The target is protein PafB from Mycobacteriales, or possibly one domain of it.

Target sequence: MTPIGPAGATTVPAGVDLRSIVAQKVTEVPTGEQATVWVAEGRATALRRAGRSAGPRQLGGRDGEVIELEIRSSDRLAREITGYGADAIVLQPGSLRDDVLARLRAQAGALA

Starting minibinder sequence: HKIFKKFLSKFDEVLDDADDDKKSSKKVYKKLLKFLEEFYKEIKKSKDGKKDKKPARKLYKIFEQFAEQILVIAENN

A model of the two together, with the target as the first chain:
Amino acid sequence: MTPIGPAGATTVPAGVDLRSIVAQKVTEVPTGEQATVWVAEGRATALRRAGRSAGPRQLGGRDGEVIELEIRSSDRLAREITGYGADAIVLQPGSLRDDVLARLRAQAGALA
Amino acid sequence: HKIFKKFLSKFDEVLDDADDDKKSSKKVYKKLLKFLEEFYKEIKKSKDGKKDKKPARKLYKIFEQFAEQILVIAENN
């Protein structure tokens, strides 16, 4: 850990073990950001399996289920939710919803 | 894709109006529902070659997901 320069201002201390970082993720108690996502009945099976049910809920007249998820990667989760169309709708947090909305606007623009 | 550009422009106008007036999420949602109805009618009237049906359905689904996200905001307020 000795580089000095504009491109190397951020340093990882010598001796930091990438295995330790991975082990930390494996043994961590979930304490990070959480999302709640509504999923349509019978849809978005991967999201349902990735989280836990917080009970049934109708949205826009459709039956569905509220799923609680840990946010491991905000980017990846937003992409997955966007891919389900109206079958997966972010309830919380607002930052995730805004990300999904921005992605939807960009996708619509690309189709035009 | 003249129809797509027309409705994308309308979609952006609905969103811009909401930002300018500090309108409640309920008003934005109602405008999006009316927009979706108009778009659906237009793509059903379109007898363009079969090539446009798949992208039109995809675009409708994008607008629909957007509207449902706004509904959640409206119900929380």

Every structure described here was modelled, and every effect on binding comes from a calculated interface score rather than an experiment.

The first design carried the mutation F66G, and its predicted affinity was far lower than that of the starting binder. F66, in the binder's third helix, had rested its aromatic ring against L101 and L104, two leucines on one face of a target helix. With glycine there, the calculation could not place the binder reliably on the target. Glycine has no side chain to cover a hydrophobic patch and also tends to destabilize helices, so either effect could have contributed. The starting binder remained the running best.

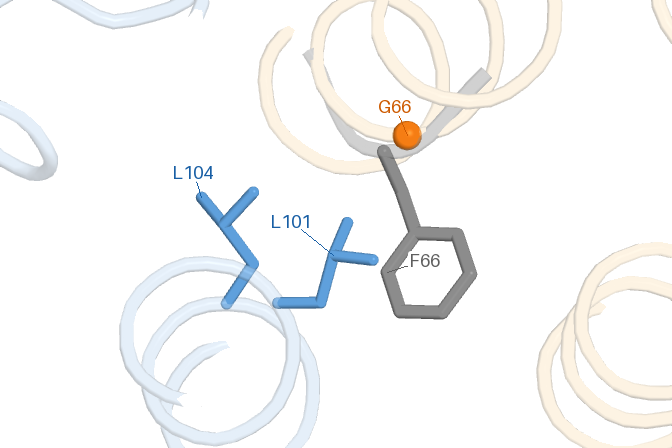
The binder's F66G mutation beside target L101 and L104, with the old side chain in gray, the new one in orange and target residues in blue. Only one of the repeated predictions is pictured each time, with dashes for its possible hydrogen bonds; the text goes by what most predictions agree on, which may be fewer bonds.

With F66Q at the same position, computed binding went down sharply, and again no dependable model of the complex emerged. Glutamine is comfortable in a helix and has a side chain of reasonable length, but it ends in a polar amide for which the target's leucines offer no hydrogen-bonding partner. The result suggested that supporting the helix was not enough and that the nonpolar ring itself mattered.

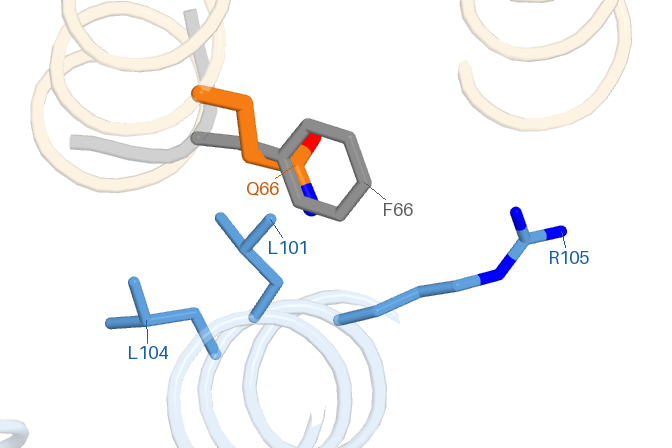
The binder's F66Q mutation with target L101, L104 and R105.

The next design combined L15Y with F66L and was strongly disfavored by the calculation. L15, in the binder's first helix, had lain against the target's R105, one turn along from L101. The variant had no trustworthy bound arrangement from which to read new contacts. Tyrosine may have crowded the arginine, or leucine may have covered target L101 and L104 less well than phenylalanine did. Because the mutations came together, neither could be blamed individually.

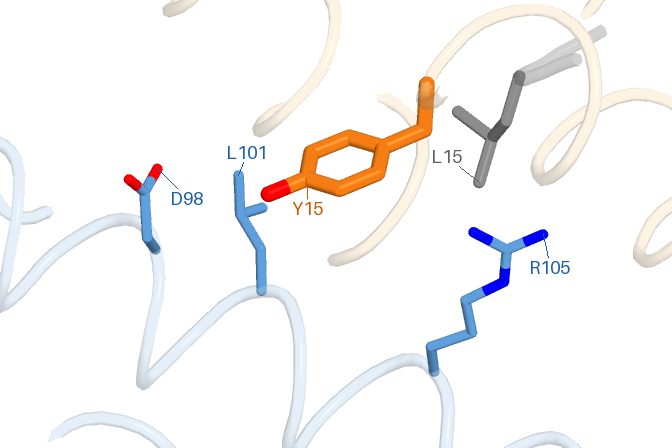
The binder's L15Y mutation, with the variant laid onto the earlier design's pose, near target D98, L101 and R105.

Shortening an acidic side chain in the third helix, E68D, gave a design that was inferior to the starting binder by the score. Both the glutamate and the aspartate touched I89, on a strand of the target, and the binder's L8 even picked up a contact with target G109. The contacts therefore did not explain the decline. One possibility is that aspartate, which suits helices less well than glutamate, also held its charge too close to the nonpolar isoleucine.

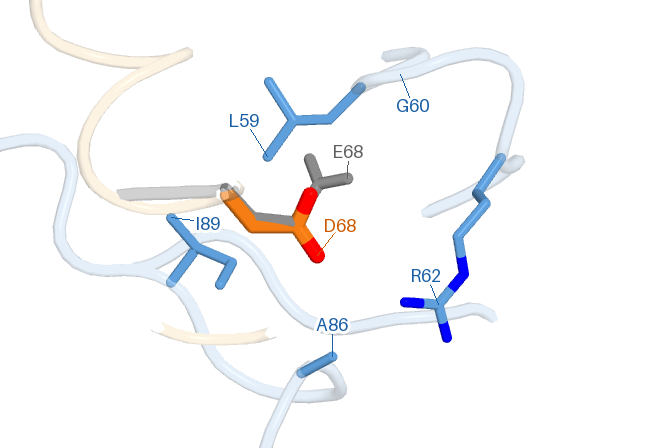
The binder's E68D mutation among target L59, G60, R62, A86 and I89.

The design with L15A alone was predicted to bind much more tightly. Alanine still touched the target's R105, as leucine had, while other binder residues made new contacts: F11 and F66 both reached R105, and L8 reached G109. The leucine had probably taken up more room than this spot allowed, and trimming it seems to have let the first and third helices close around the arginine. Although arginine is charged at its tip, its hydrocarbon stem and flat guanidinium group both pair well with aromatic rings. L15A was carried forward, and this design became the running best.

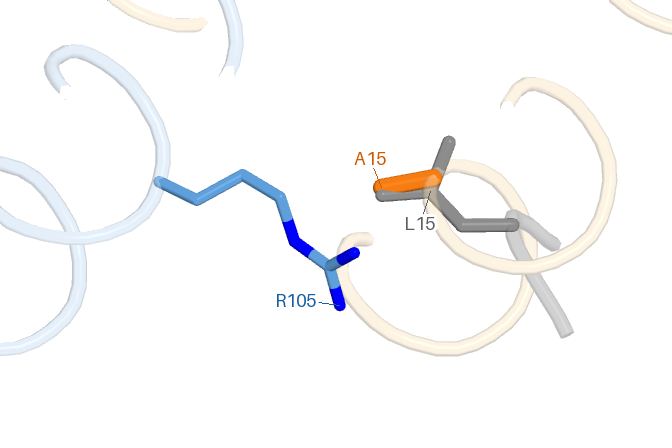
The binder's L15A mutation next to target R105.

On that background, E64M made predicted affinity far lower. E64, in the binder's third helix, had touched A86 in a target loop, whereas the methionine found no lasting contact with the target. Added hydrophobicity is of little use when a side chain has nothing to lie against. Still, the loss of a modest contact with alanine hardly accounted for so large a drop, and the glutamate's negative charge may also have mattered.

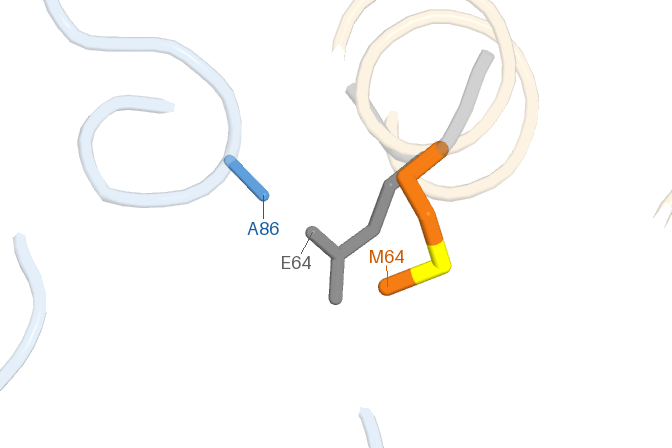
The binder's E64M mutation near target A86.

Reversing the charge with E64R sent computed binding down relative to the running best. The arginine kept the contact with target A86 but brought a positive charge close to the target's R62, where repulsion would be expected. Both replacements of E64 had removed an acid from the neighborhood of that arginine, which is consistent with a preference for negative charge here. It did not explain why methionine fared worse than arginine, though keeping the A86 contact may have softened the loss. E64 was retained.

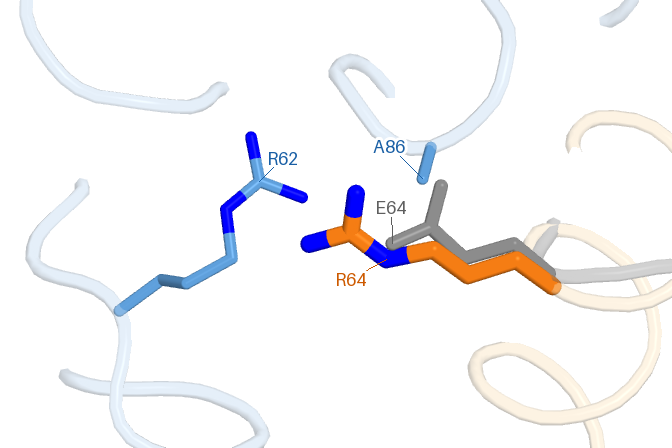
The binder's E64R mutation with target R62 and A86.

A design pairing S25P, in the binder's second helix, with D48L, in a binder loop, was favored by the calculation. Neither position made a stable contact with the target before or after mutation. At the interface, however, the binder's E68 gained a salt bridge to target R62. The effect was presumably indirect, perhaps a small adjustment of the helical bundle or a change in its overall charge, and could not be assigned to either mutation alone. Both joined L15A in the new running best.

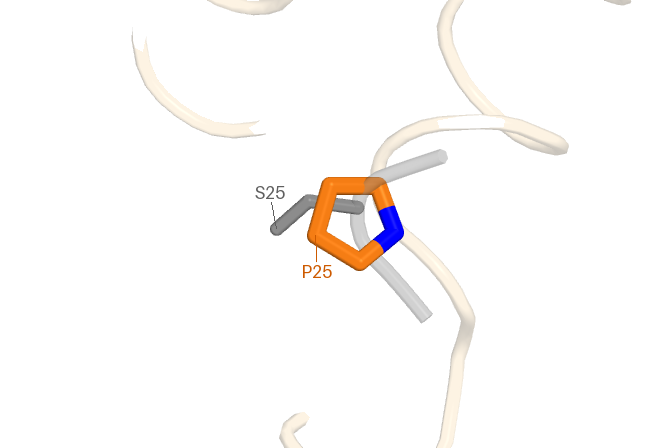
The binder's S25P mutation, with no target residue close enough to be drawn.

When F4V and F66M were introduced together, the design was predicted to bind much more weakly than the running best. In the first helix, valine kept the contact that F4 had made with A112, at the end of the target chain. Methionine at position 66 still met target L101 and L104 but no longer reached R105. The binder also lost the contacts of L8 with target G109 and A15 with target R105, along with the salt bridge from E68 to target R62. Such scattered losses suggested that the whole binder sat differently, though this design could not show which of the two ring removals was responsible.

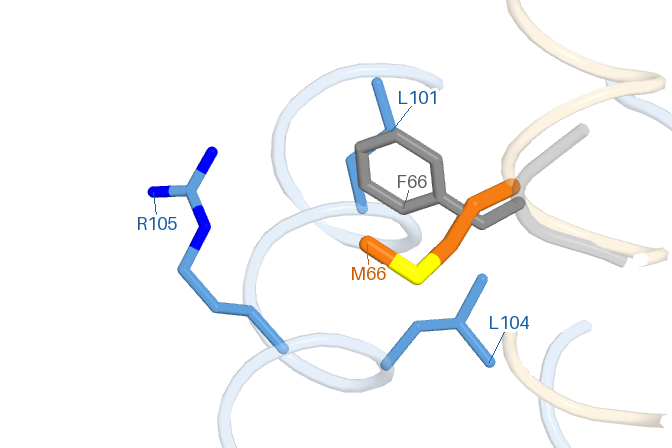
The binder's F66M mutation with target L101, L104 and R105.

The mutation D12N left predicted affinity essentially unchanged. D12, in the binder's first helix, had formed a salt bridge and a backbone hydrogen bond with target R105, which the neutral asparagine only grazed. The salt bridge thus appeared dispensable. Ion pairs near solvent often yield little net benefit, because both partners give up favorable interactions with water, and the binder's D16 also paired with this arginine in the running best. With nothing gained, D12 stayed.

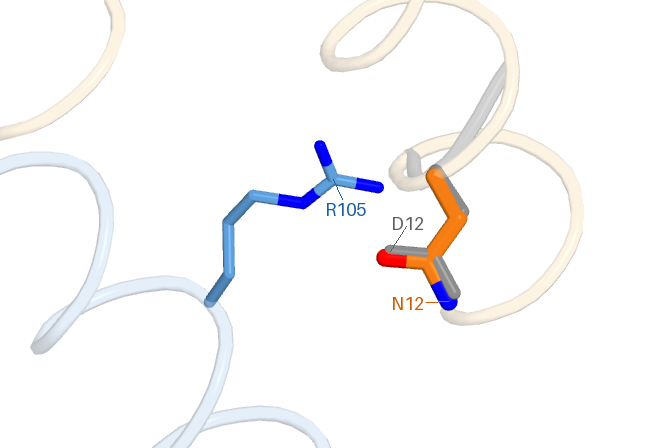
The binder's D12N mutation beside target R105.

Combining K58H with F66M produced a design that was far inferior by the score. Histidine at binder position 58 lay against target L111, as lysine had, and methionine touched target L101, L104 and R105, as phenylalanine had. The differences appeared elsewhere. In the first helix, L8 came away from target G109 and A112, and F11 came away from target R105, while Q69 in the third helix gained a contact with target R97. The first helix seemed to have loosened, but either mutation might have caused that.

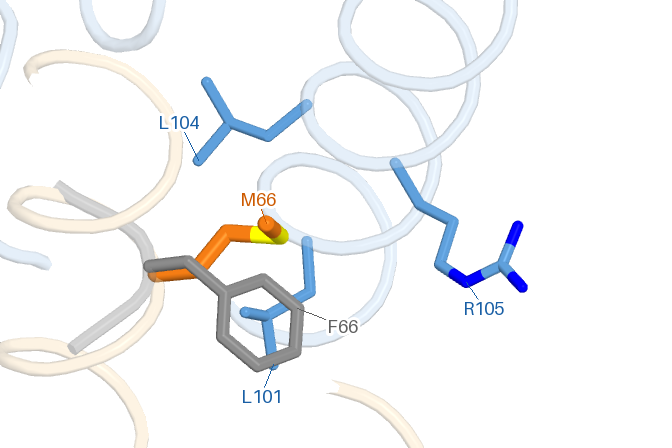
The F66M mutation of the K58H and F66M binder, shown with target L101, L104 and R105.

F66M by itself also drove computed binding far down, so it needed no second mutation to produce a large loss. Methionine again reached target L101, L104 and R105, and again the binder's L8 left target G109 and A112 while F11 left R105. New contacts from L8 to target R105 and from Q69 to target R97 did not compensate. A flexible hydrophobic chain could touch the same residues as the ring, but it apparently could not hold the neighboring helix in the same place. Taken with the glycine and glutamine variants, this pointed to a need for phenylalanine's broad, rigid, nonpolar shape.

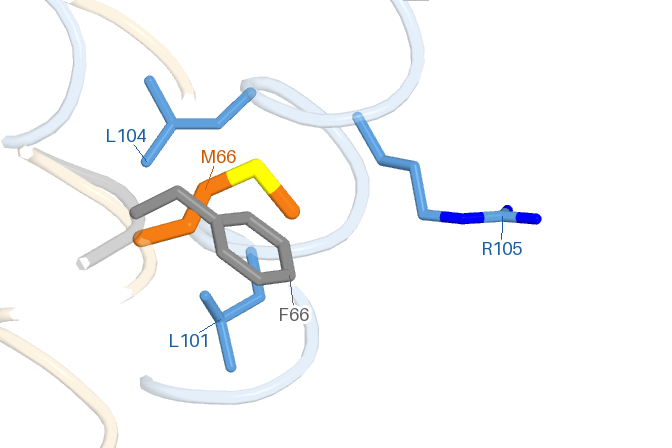
The binder's F66M mutation on its own, with target L101, L104 and R105.

Near the end of the third helix, E75Q was neither favored nor disfavored by the calculation. The glutamate's salt bridge with R57, on a target strand, gave way to a hydrogen bond between glutamine and the same arginine. An amide of similar length can still accept a hydrogen bond from the guanidinium group, and that seemed sufficient at this edge of the interface. The running best kept E75.

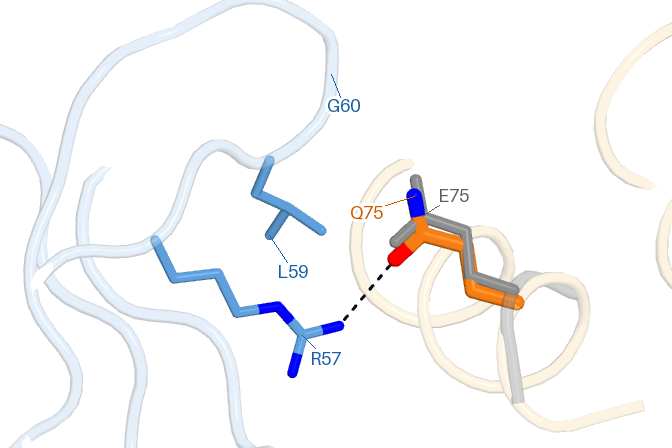
The binder's E75Q mutation with target R57, L59 and G60.

For the design carrying both D12N and F66M, predicted affinity was much lower. Asparagine formed a hydrogen bond to target R105 in place of the salt bridge, and methionine kept the contacts with target L101, L104 and R105. As with F66M alone, the binder's L8 lost target G109 and A112, F11 lost R105, and Q69 gained R97. Since D12N alone had made little difference, the methionine most likely accounted for the drop, and the asparagine's hydrogen bond did not rescue it.

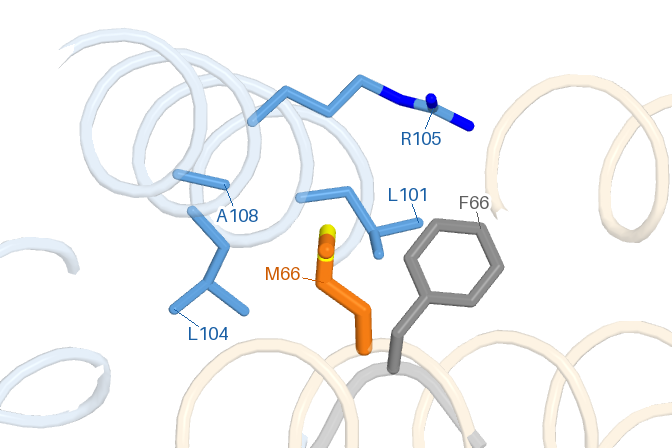
The binder's F66M mutation, with the old binder laid onto the new pose, near target L101, L104, R105 and A108.

With F4V and I70V together, the binder was predicted to bind more weakly. Valine at position 4 still touched target A112. In the third helix, I70 had reached target L101, but valine, shorter by one carbon, no longer held a contact with the target. The salt bridge between binder E68 and target R62 also disappeared. Poorer coverage of L101 is a plausible cause, although F4V was never tested alone and may have shared in the loss. Neither mutation was kept.

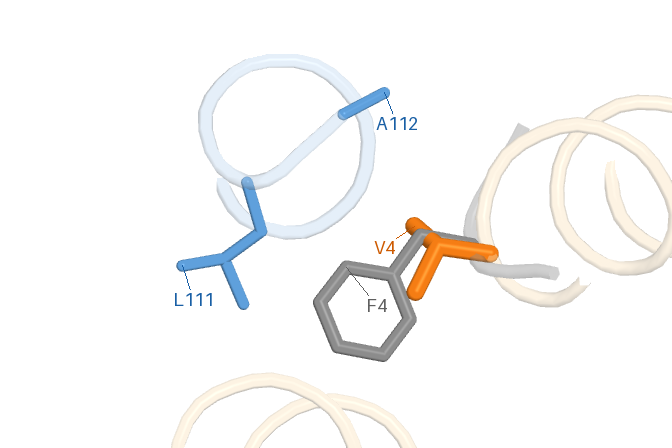
The binder's F4V mutation beside target L111 and A112.

Under E68L, computed binding stayed about level. Leucine gave up the salt bridge to target R62, kept the contact with I89 and added one with A86, while the binder's Q69 gained a contact with target R97. Nonpolar packing seems to have made up for the lost ion pair. Given the earlier decline with aspartate, reach or helical preference may matter more at position 68 than charge does. The running best was unchanged.

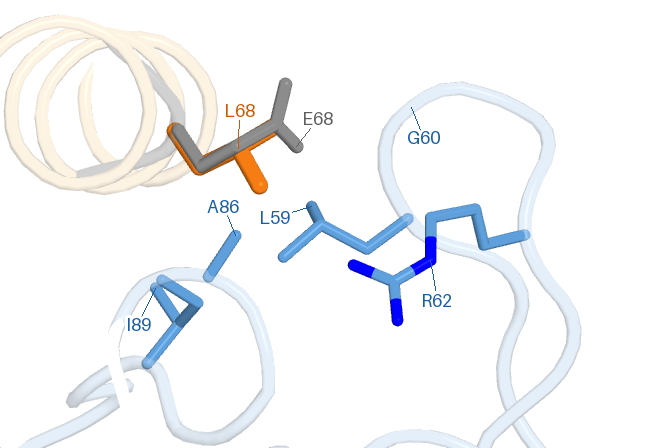
The binder's E68L mutation among target L59, G60, R62, A86 and I89.

The best design overall carried L15A, S25P and D48L, and its predicted affinity was far higher than that of the starting binder, with a confidently modelled interface.

Final binder sequence: HKIFKKFLSKFDEVADDADDDKKSPKKVYKKLLKFLEEFYKEIKKSKLGKKDKKPARKLYKIFEQFAEQILVIAENN

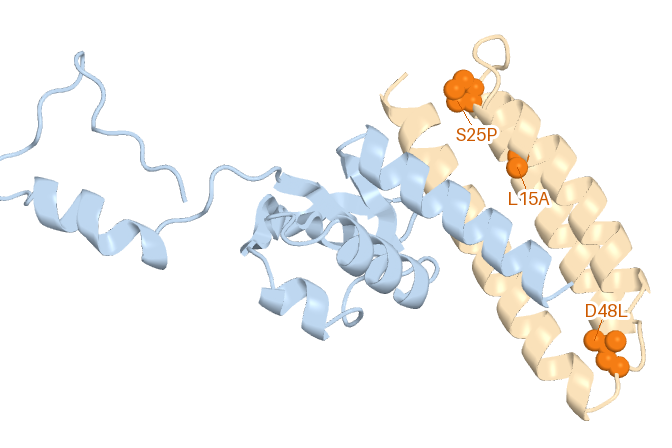
The whole final complex, with the target in pale blue, the binder in pale orange and the side chains that differ from the start as orange spheres.

For this target, the predictions favor a binder that fits closely around the helix bearing L101, L104 and R105. At binder position 66 they favor phenylalanine over glycine, glutamine or even methionine. At position 15 they favor a small side chain, alanine rather than leucine, which appears to let F11 and F66 reach target R105. Isoleucine at position 70 and phenylalanine at position 4 are worth keeping, though their contributions were not separated. The roles of P25 and L48, favored as a pair away from the interface, remain uncertain.

The rest of the modelled interface rests on residues that were not tested individually. The binder's L8, K58, L59 and I62 cover the far end of the same target helix, around A108 and L111, and its L71 and V72 meet the target's strands at L59, with V72 also reaching L91. Two binder glutamines supply polar anchors: Q65 hydrogen-bonds to the target backbone at I81, G85 and A88, and Q69 to that of V90.

Among the charged positions, the calculation favors glutamate at binder position 64, near target R62, and disfavors methionine or arginine there. Position 68 accepts glutamate or leucine, while aspartate is best avoided, and positions 12 and 75 tolerate neutral amides. Overall, the predictions favor preserving the aromatic ring over the target's leucines and leaving room around R105 above preserving any one of the salt bridges tested.